Q: How does an antibody grip a mostly helical surface where exposed aromatic and aliphatic side chains lie among charges and a short polar loop? The target is a DUF3791 domain-containing protein from Bacteroidales.

Its sequence is: MNKEQQDKAMFVSFCIEQYAKAKNMATEDVVNLFEQYGIAEHFCEFYDVLHTQGGQWLVEEIDKMINERRK

The starting antibody Fv is: VH: QVQLVQSGAEVKKPGASVKVSCKASGYTITDFPINWMRQAPGQGLEWMGWIFAFFREIKYADKFQGRVTFTLDTSISTAYMELSRLRSDDTAVYYCARGSDSLPALLYWGQGTLVTVSS VL: DVVMTQSPLSLPVTLGQPASISCRSSQSLDSPLERALFHWYLQKPGQSPQLLIYKVSDRASGVPDRFSGSGSGTDFTLKISRVEAEDVGVYYCMQLAFSSYTFGQGTKLEIK

A: It has to cover the greasy patches while giving buried polar groups partners to replace water. All structures and outcomes here are computed predictions, with no affinity measurements behind them. The prefixes H: and L: mark the binder's heavy and light chains, and unprefixed residues belong to the target. Numbering runs sequentially along each chain, following no antibody scheme.

Q: Does mutating H:arginine 56 to aspartate enhance binding?

A: Yes, it enhances predicted binding, and this mutant becomes the current lead. In CDR-H2, the arginine has no steady partner, while the aspartate just brushes Lys3. A negative charge probably suits that lysine's neighbourhood better than a positive one.

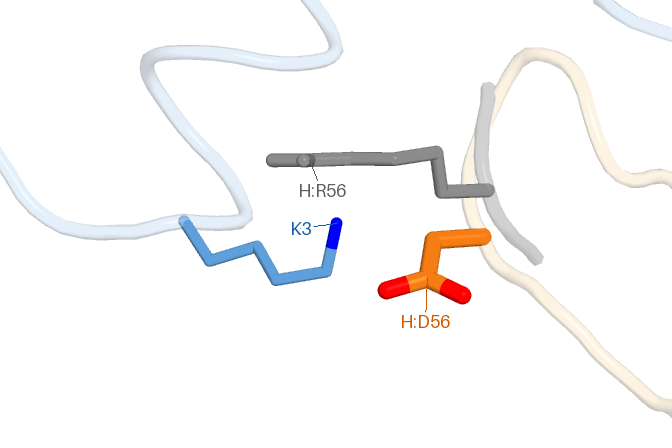
H:arginine 56 to aspartate near Lys3, with the old side chain gray, the new one orange and the target blue. Only one of the repeated predictions is pictured each time, with dashes for its possible hydrogen bonds; the text counts only contacts that most of the models share.

Q: Would H:aspartate 101 to tyrosine, H:proline 104 to isoleucine and H:alanine 105 to threonine together make the binder better?

A: Probably not; it looks far worse, with no reliable binding position. In the current lead's CDR-H3, H:Asp101 hydrogen-bonds to the backbone of Gly55 and Gln56, H:Pro104 rests against Trp57, and H:Ala105 grazes Gln53. The blame cannot be divided among the three.

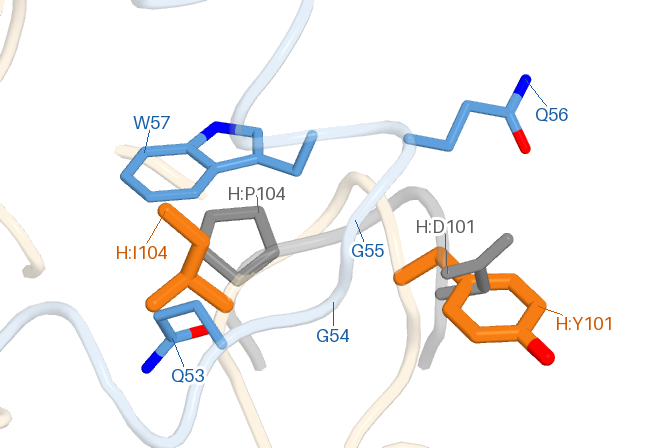
H:aspartate 101 to tyrosine and H:proline 104 to isoleucine, overlaid on the lead's pose beside Gln53 through Trp57.

Q: Would H:leucine 103 to glutamine tighten or loosen the grip?

A: Loosen it greatly, by prediction. The leucine only skims Gln53 and Trp57, so its contacts do not explain why the mutant has no convincing placement. It may help shape CDR-H3.

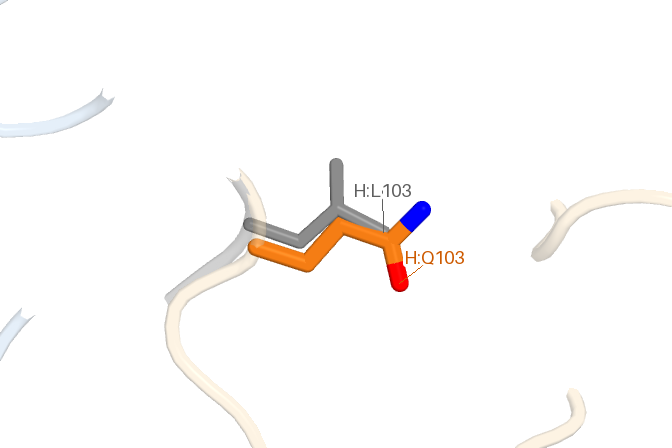
A close view of H:leucine 103 to glutamine.

Q: Does the mutant taking H:serine 102 to tyrosine hold on more tightly?

A: Seemingly not; its predicted grip stays similar, so serine remains. Both side chains lie against Gln56, and the ring gives CDR-H3 no new partner.

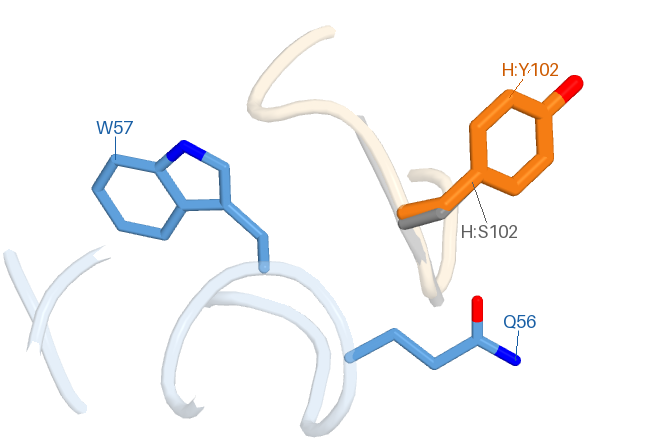
H:serine 102 to tyrosine, with Gln56 and Trp57.

Q: Does H:proline 104 to phenylalanine enhance binding?

A: No, it sharply reduces predicted binding. Proline fits against Trp57, whereas the mutant has no dependable docking. The larger ring may not fit, or the loop may need proline's rigid backbone.

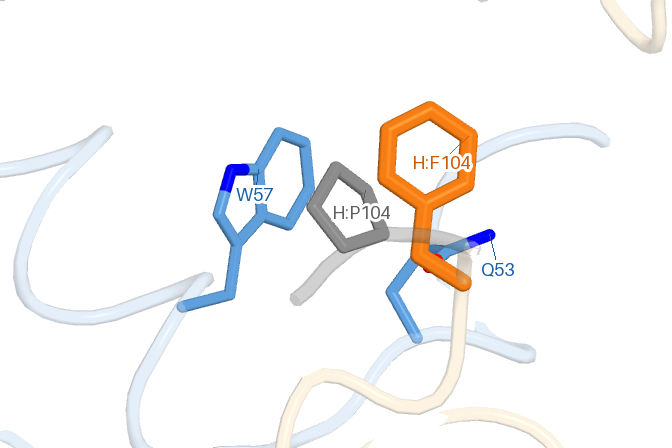
H:proline 104 to phenylalanine, overlaid on the lead's pose beside Gln53 and Trp57.

Q: Would H:phenylalanine 52 to asparagine improve the binder?

A: Probably not; it looks much worse. This CDR-H2 ring covers His51 and Thr52, and with asparagine the complex becomes uncertain. A small amide presumably cannot replace that broad, flat surface.

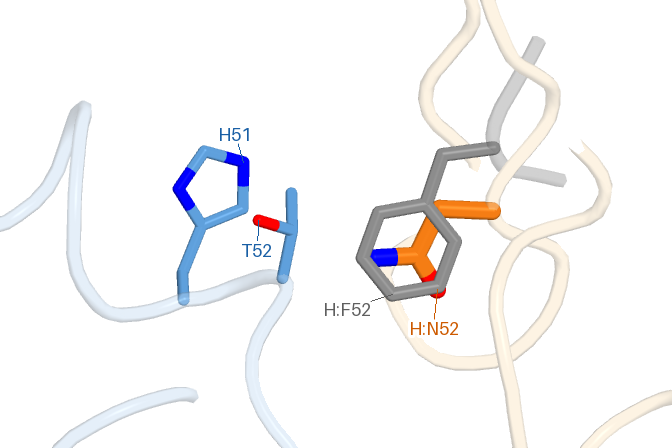
H:phenylalanine 52 to asparagine, with His51 and Thr52.

Q: Would H:glutamate 57 to tyrosine tighten or loosen the hold?

A: Loosen it considerably, the predictions say. The glutamate, also in CDR-H2, hydrogen-bonds to His51, while the mutant cannot be placed reliably. Tyrosine can form hydrogen bonds too, but probably lacks the charge or geometry that suits this histidine.

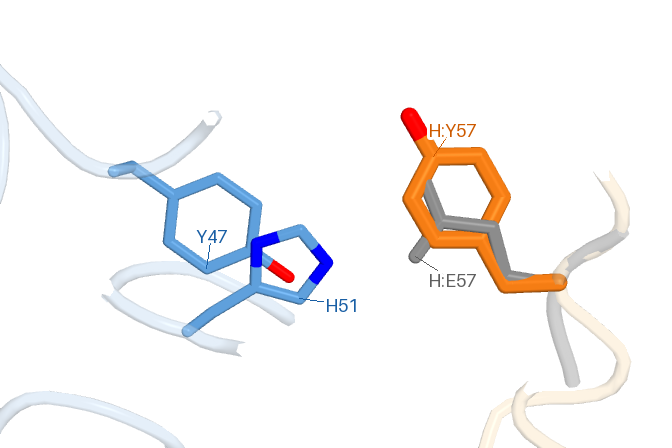
H:glutamate 57 to tyrosine, overlaid on the lead's pose beside Tyr47 and His51.

Q: Does the binder hold on more tightly with H:phenylalanine 55 to isoleucine, H:aspartate 101 to tyrosine and H:proline 104 to isoleucine?

A: Seemingly not; its modelled grip loosens greatly, leaving no clear binding mode. H:Phe55 in CDR-H2 normally nestles against Asp7, Met10, Phe11 and His51. The other two mutations already appear in a poor mutant, so the effect of losing this ring is unresolved.

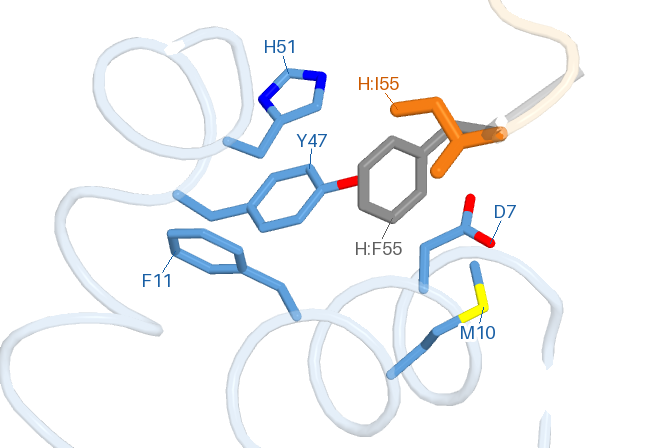
H:phenylalanine 55 to isoleucine, overlaid on the lead's pose beside Asp7, Met10, Phe11 and His51.

Q: Does combining H:serine 102 to tryptophan, L:leucine 37 to isoleucine and L:leucine 96 to methionine enhance binding?

A: No, predicted binding falls steeply. H:Trp102 keeps the Gln56 contact, and L:Met96 in CDR-L3 brushes Gln53 as well as Val49. In CDR-L1, L:Leu37 sits against Trp57, but isoleucine only grazes it and Val49. That looser fit may contribute, though no mutation is isolated.

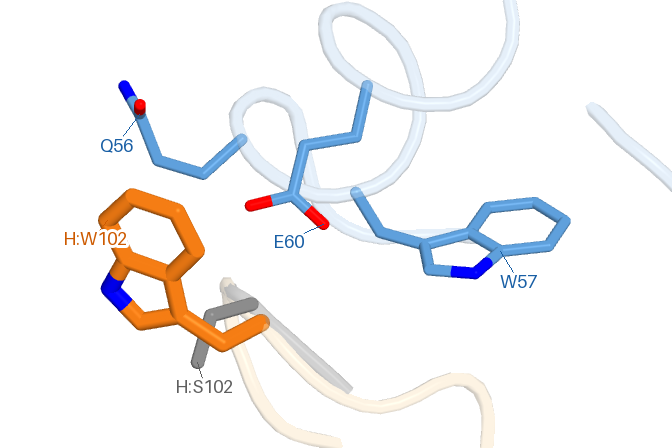
H:serine 102 to tryptophan, with Gln56, Trp57 and Glu60.

Q: Would H:phenylalanine 54 to tyrosine, H:glutamate 57 to alanine and L:leucine 33 to valine make a better binder?

A: Probably not; it looks far worse, and its placement is uncertain. Alanine cannot make the glutamate's hydrogen bond to His51, and the other mutations alter side chains resting on Met10 (H:Phe54) and Leu50 (L:Leu33). Any of them could matter.

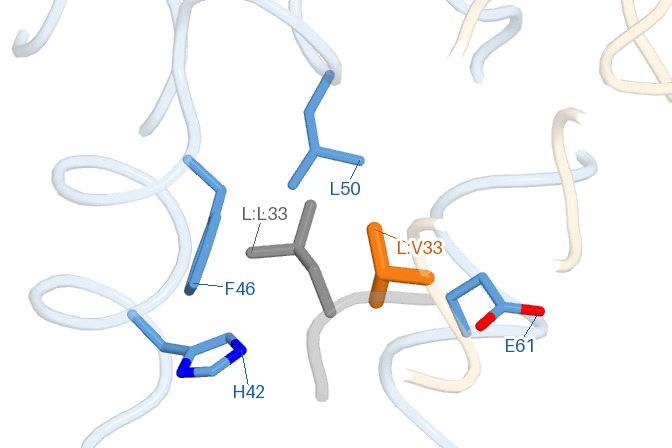
L:leucine 33 to valine, overlaid on the lead's pose beside His42, Phe46 and Leu50.

Q: Would L:lysine 55 to leucine, L:phenylalanine 98 to glycine and L:tyrosine 101 to glutamine tighten or loosen the grip?

A: Tighten it, as modelled, and all three pass into the current lead. The CDR-L2 lysine forms a salt bridge with Glu61 but also sits near the positive Lys64; leucine gives up both and lightly touches Trp57. The two CDR-L3 rings only skim Val49 and Thr52, and their replacements contact little. Elsewhere, H:Pro104 gains packing against Gln53, and L:Leu37 against Val49. Less repulsion or a closer fit may help, but the credit belongs to the set.

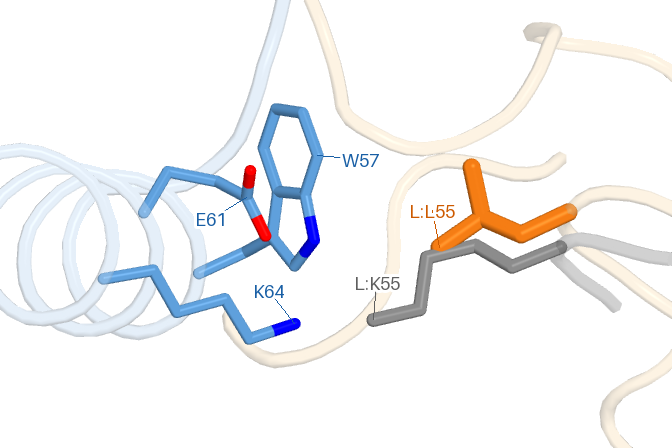
L:lysine 55 to leucine, with Trp57, Glu61 and Lys64.

Q: Does the mutant taking H:phenylalanine 52 to tyrosine hold on more tightly?

A: Seemingly not; its computed grip is similar, and phenylalanine stays. Tyrosine still covers His51 and Thr52 and adds a hydrogen bond to the His51 backbone. That bond may only repay the cost of stripping water from the hydroxyl.

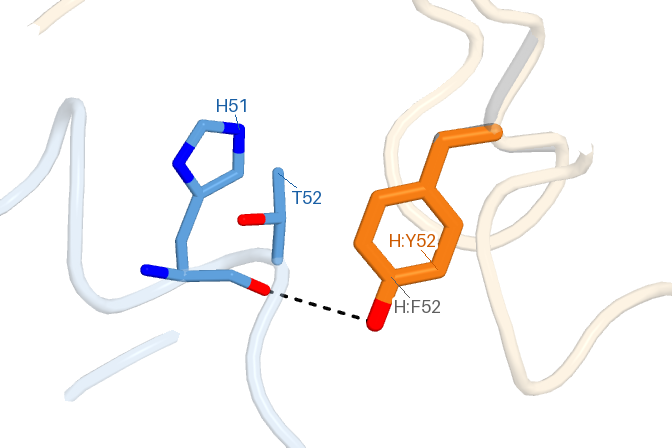
H:phenylalanine 52 to tyrosine, with His51 and Thr52.

Q: Does H:phenylalanine 55 to tyrosine enhance binding?

A: Yes, predicted binding improves, making this the current lead. Either residue makes a backbone hydrogen bond to Lys3 and lies against Asp7, Met10, Phe11 and His51, while the Tyr47 contact drops away with tyrosine. These contacts do not explain the gain.

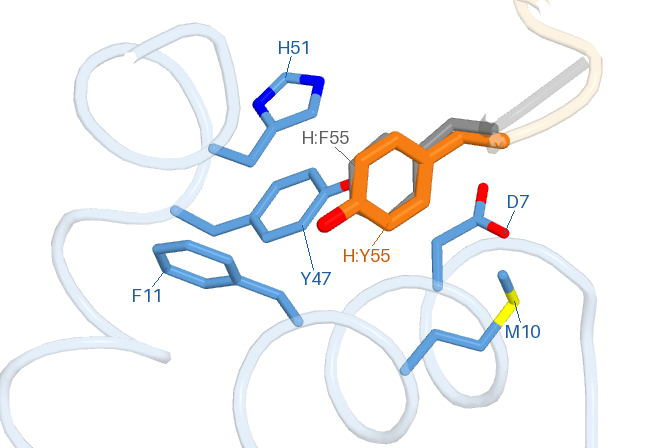
H:phenylalanine 55 to tyrosine, with Asp7, Met10, Phe11, Tyr47 and His51.

Q: Would H:phenylalanine 52 to arginine make the binder better?

A: Probably not; it looks far worse. The ring over His51 and Thr52 is gone, and no trustworthy complex emerges. With tyrosine tolerated and both asparagine and arginine poor, this position appears to want an aromatic ring.

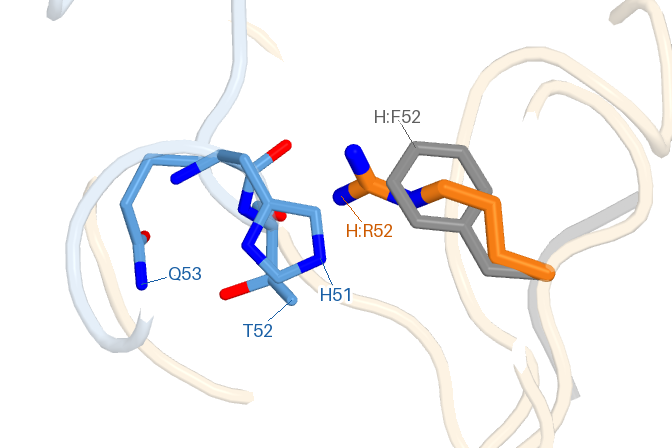
H:phenylalanine 52 to arginine, overlaid on the lead's pose beside His51, Thr52 and Gln53.

Q: Would H:tyrosine 55 to valine, H:leucine 103 to threonine and H:proline 104 to leucine tighten or loosen the hold?

A: Loosen it greatly, by prediction, with no settled docking. The mutant lacks the ring against Met10 and Phe11, the proline against Gln53 and Trp57, and the leucine beside it. Both CDR-H3 positions are sensitive to other single mutations, so valine need not be the cause.

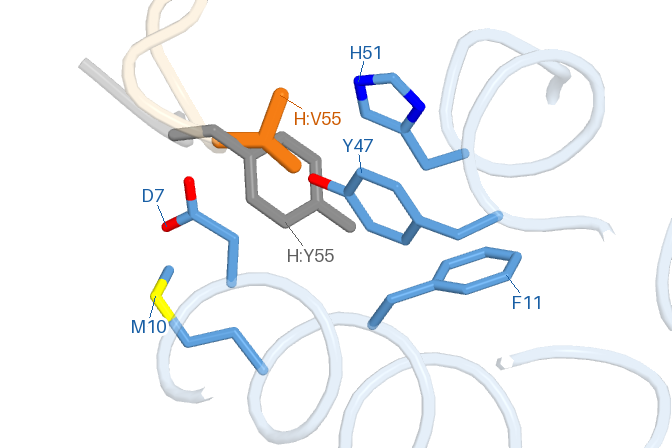
H:tyrosine 55 to valine, overlaid on the lead's pose beside Asp7, Met10, Phe11 and His51.

Q: Does the binder hold on more tightly with L:leucine 37 to phenylalanine?

A: Seemingly not; the expected grip stays similar, and leucine is kept. The ring retains Val49 and also reaches Gln53 and Trp57. However, L:Leu33 trades Trp57 for Phe46, and L:Glu34 comes near the similarly charged Glu61, so gains and losses may cancel.

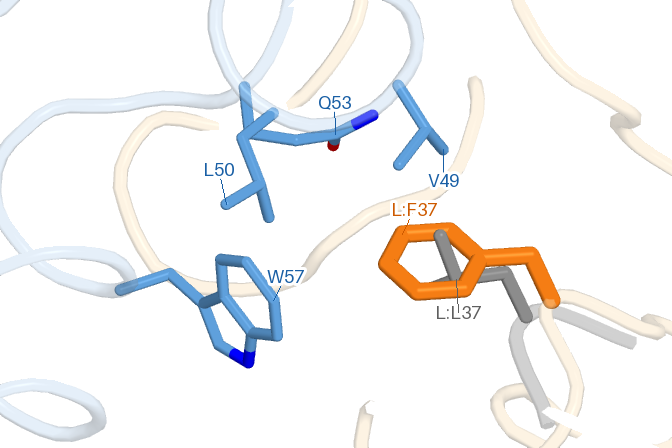
L:leucine 37 to phenylalanine, with Val49, Leu50, Gln53 and Trp57.

Q: Does H:aspartate 101 to threonine enhance binding?

A: No, it strongly reduces predicted binding. The backbone-to-backbone hydrogen bonds with Gln56 and Trp57 survive, but the side chain's bonds to the Gly55 and Gln56 backbone vanish, along with its packing against Gln56. Those residues begin a helix, where exposed amide groups favor a carboxylate, so aspartate probably caps it.

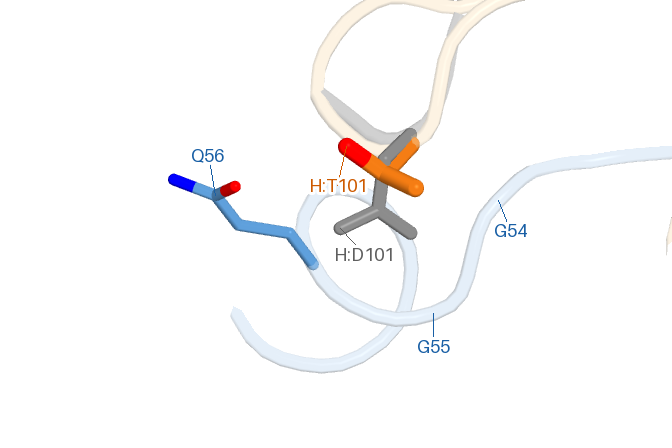
H:aspartate 101 to threonine, with Gly54, Gly55 and Gln56.

Q: Would L:glutamate 34 to asparagine make the binder better?

A: Probably not; it looks unchanged, so glutamate stays. Asparagine removes a CDR-L1 negative charge near Glu68 but finds no steady partner. Water may already screen that repulsion.

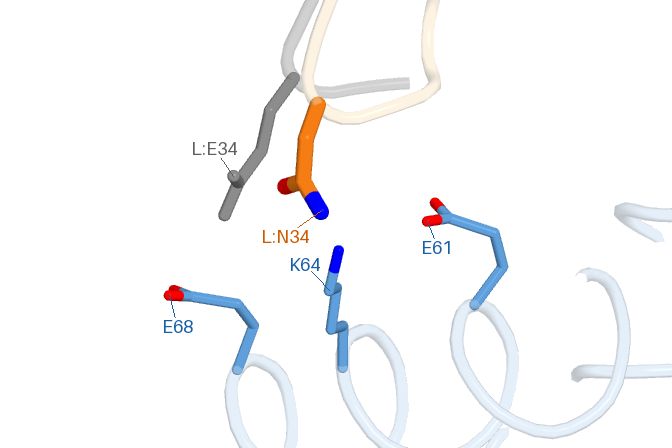
L:glutamate 34 to asparagine, with Glu61, Lys64 and Glu68.

Q: Which design comes out best overall?

A: The current lead, carrying H:Asp56, H:Tyr55, L:Leu55, L:Gly98 and L:Gln101. It is predicted to be far better than the start, with a confidently modelled interface.

Its sequence is: VH: QVQLVQSGAEVKKPGASVKVSCKASGYTITDFPINWMRQAPGQGLEWMGWIFAFYDEIKYADKFQGRVTFTLDTSISTAYMELSRLRSDDTAVYYCARGSDSLPALLYWGQGTLVTVSS VL: DVVMTQSPLSLPVTLGQPASISCRSSQSLDSPLERALFHWYLQKPGQSPQLLIYLVSDRASGVPDRFSGSGSGTDFTLKISRVEAEDVGVYYCMQLAGSSQTFGQGTKLEIK

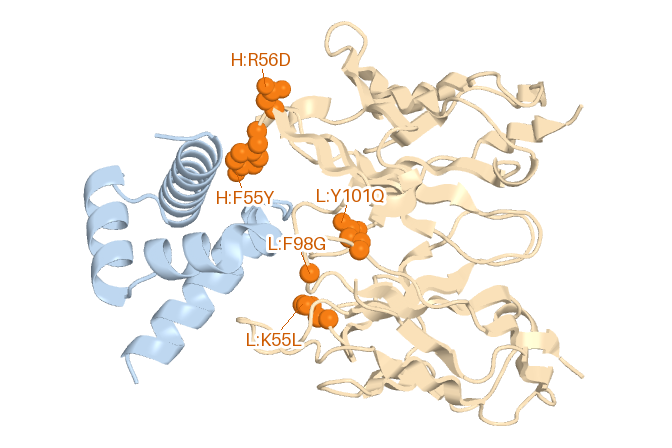
The whole final complex, with the target pale blue, the binder pale orange and side chains that differ from the start as orange spheres.

Q: What does this target want from a binder?

A: The predictions favor an interface carried mainly by the heavy chain. In CDR-H2, they favor phenylalanine or tyrosine at H:52 over His51 and Thr52, tyrosine at H:55 against Asp7, Met10 and Phe11, aspartate over arginine at H:56 near Lys3, and glutamate at H:57 to bond with His51. In CDR-H3, they favor H:Asp101 at the start of the target helix, leucine at H:103 and the compact H:Pro104 against Gln53 and Trp57.

The light chain supplies nonpolar contacts with Phe46, Val49 and Trp57, and fares better with the lysine at L:55 and the rings at L:98 and L:101 replaced together. Tyrosine at H:102, phenylalanine at L:37 and asparagine at L:34 are tolerated without predicted gain. The changes to avoid are those that remove the ring at H:52, replace the carboxylates at H:57 or H:101, make H:103 polar or put a bulky side chain at H:104.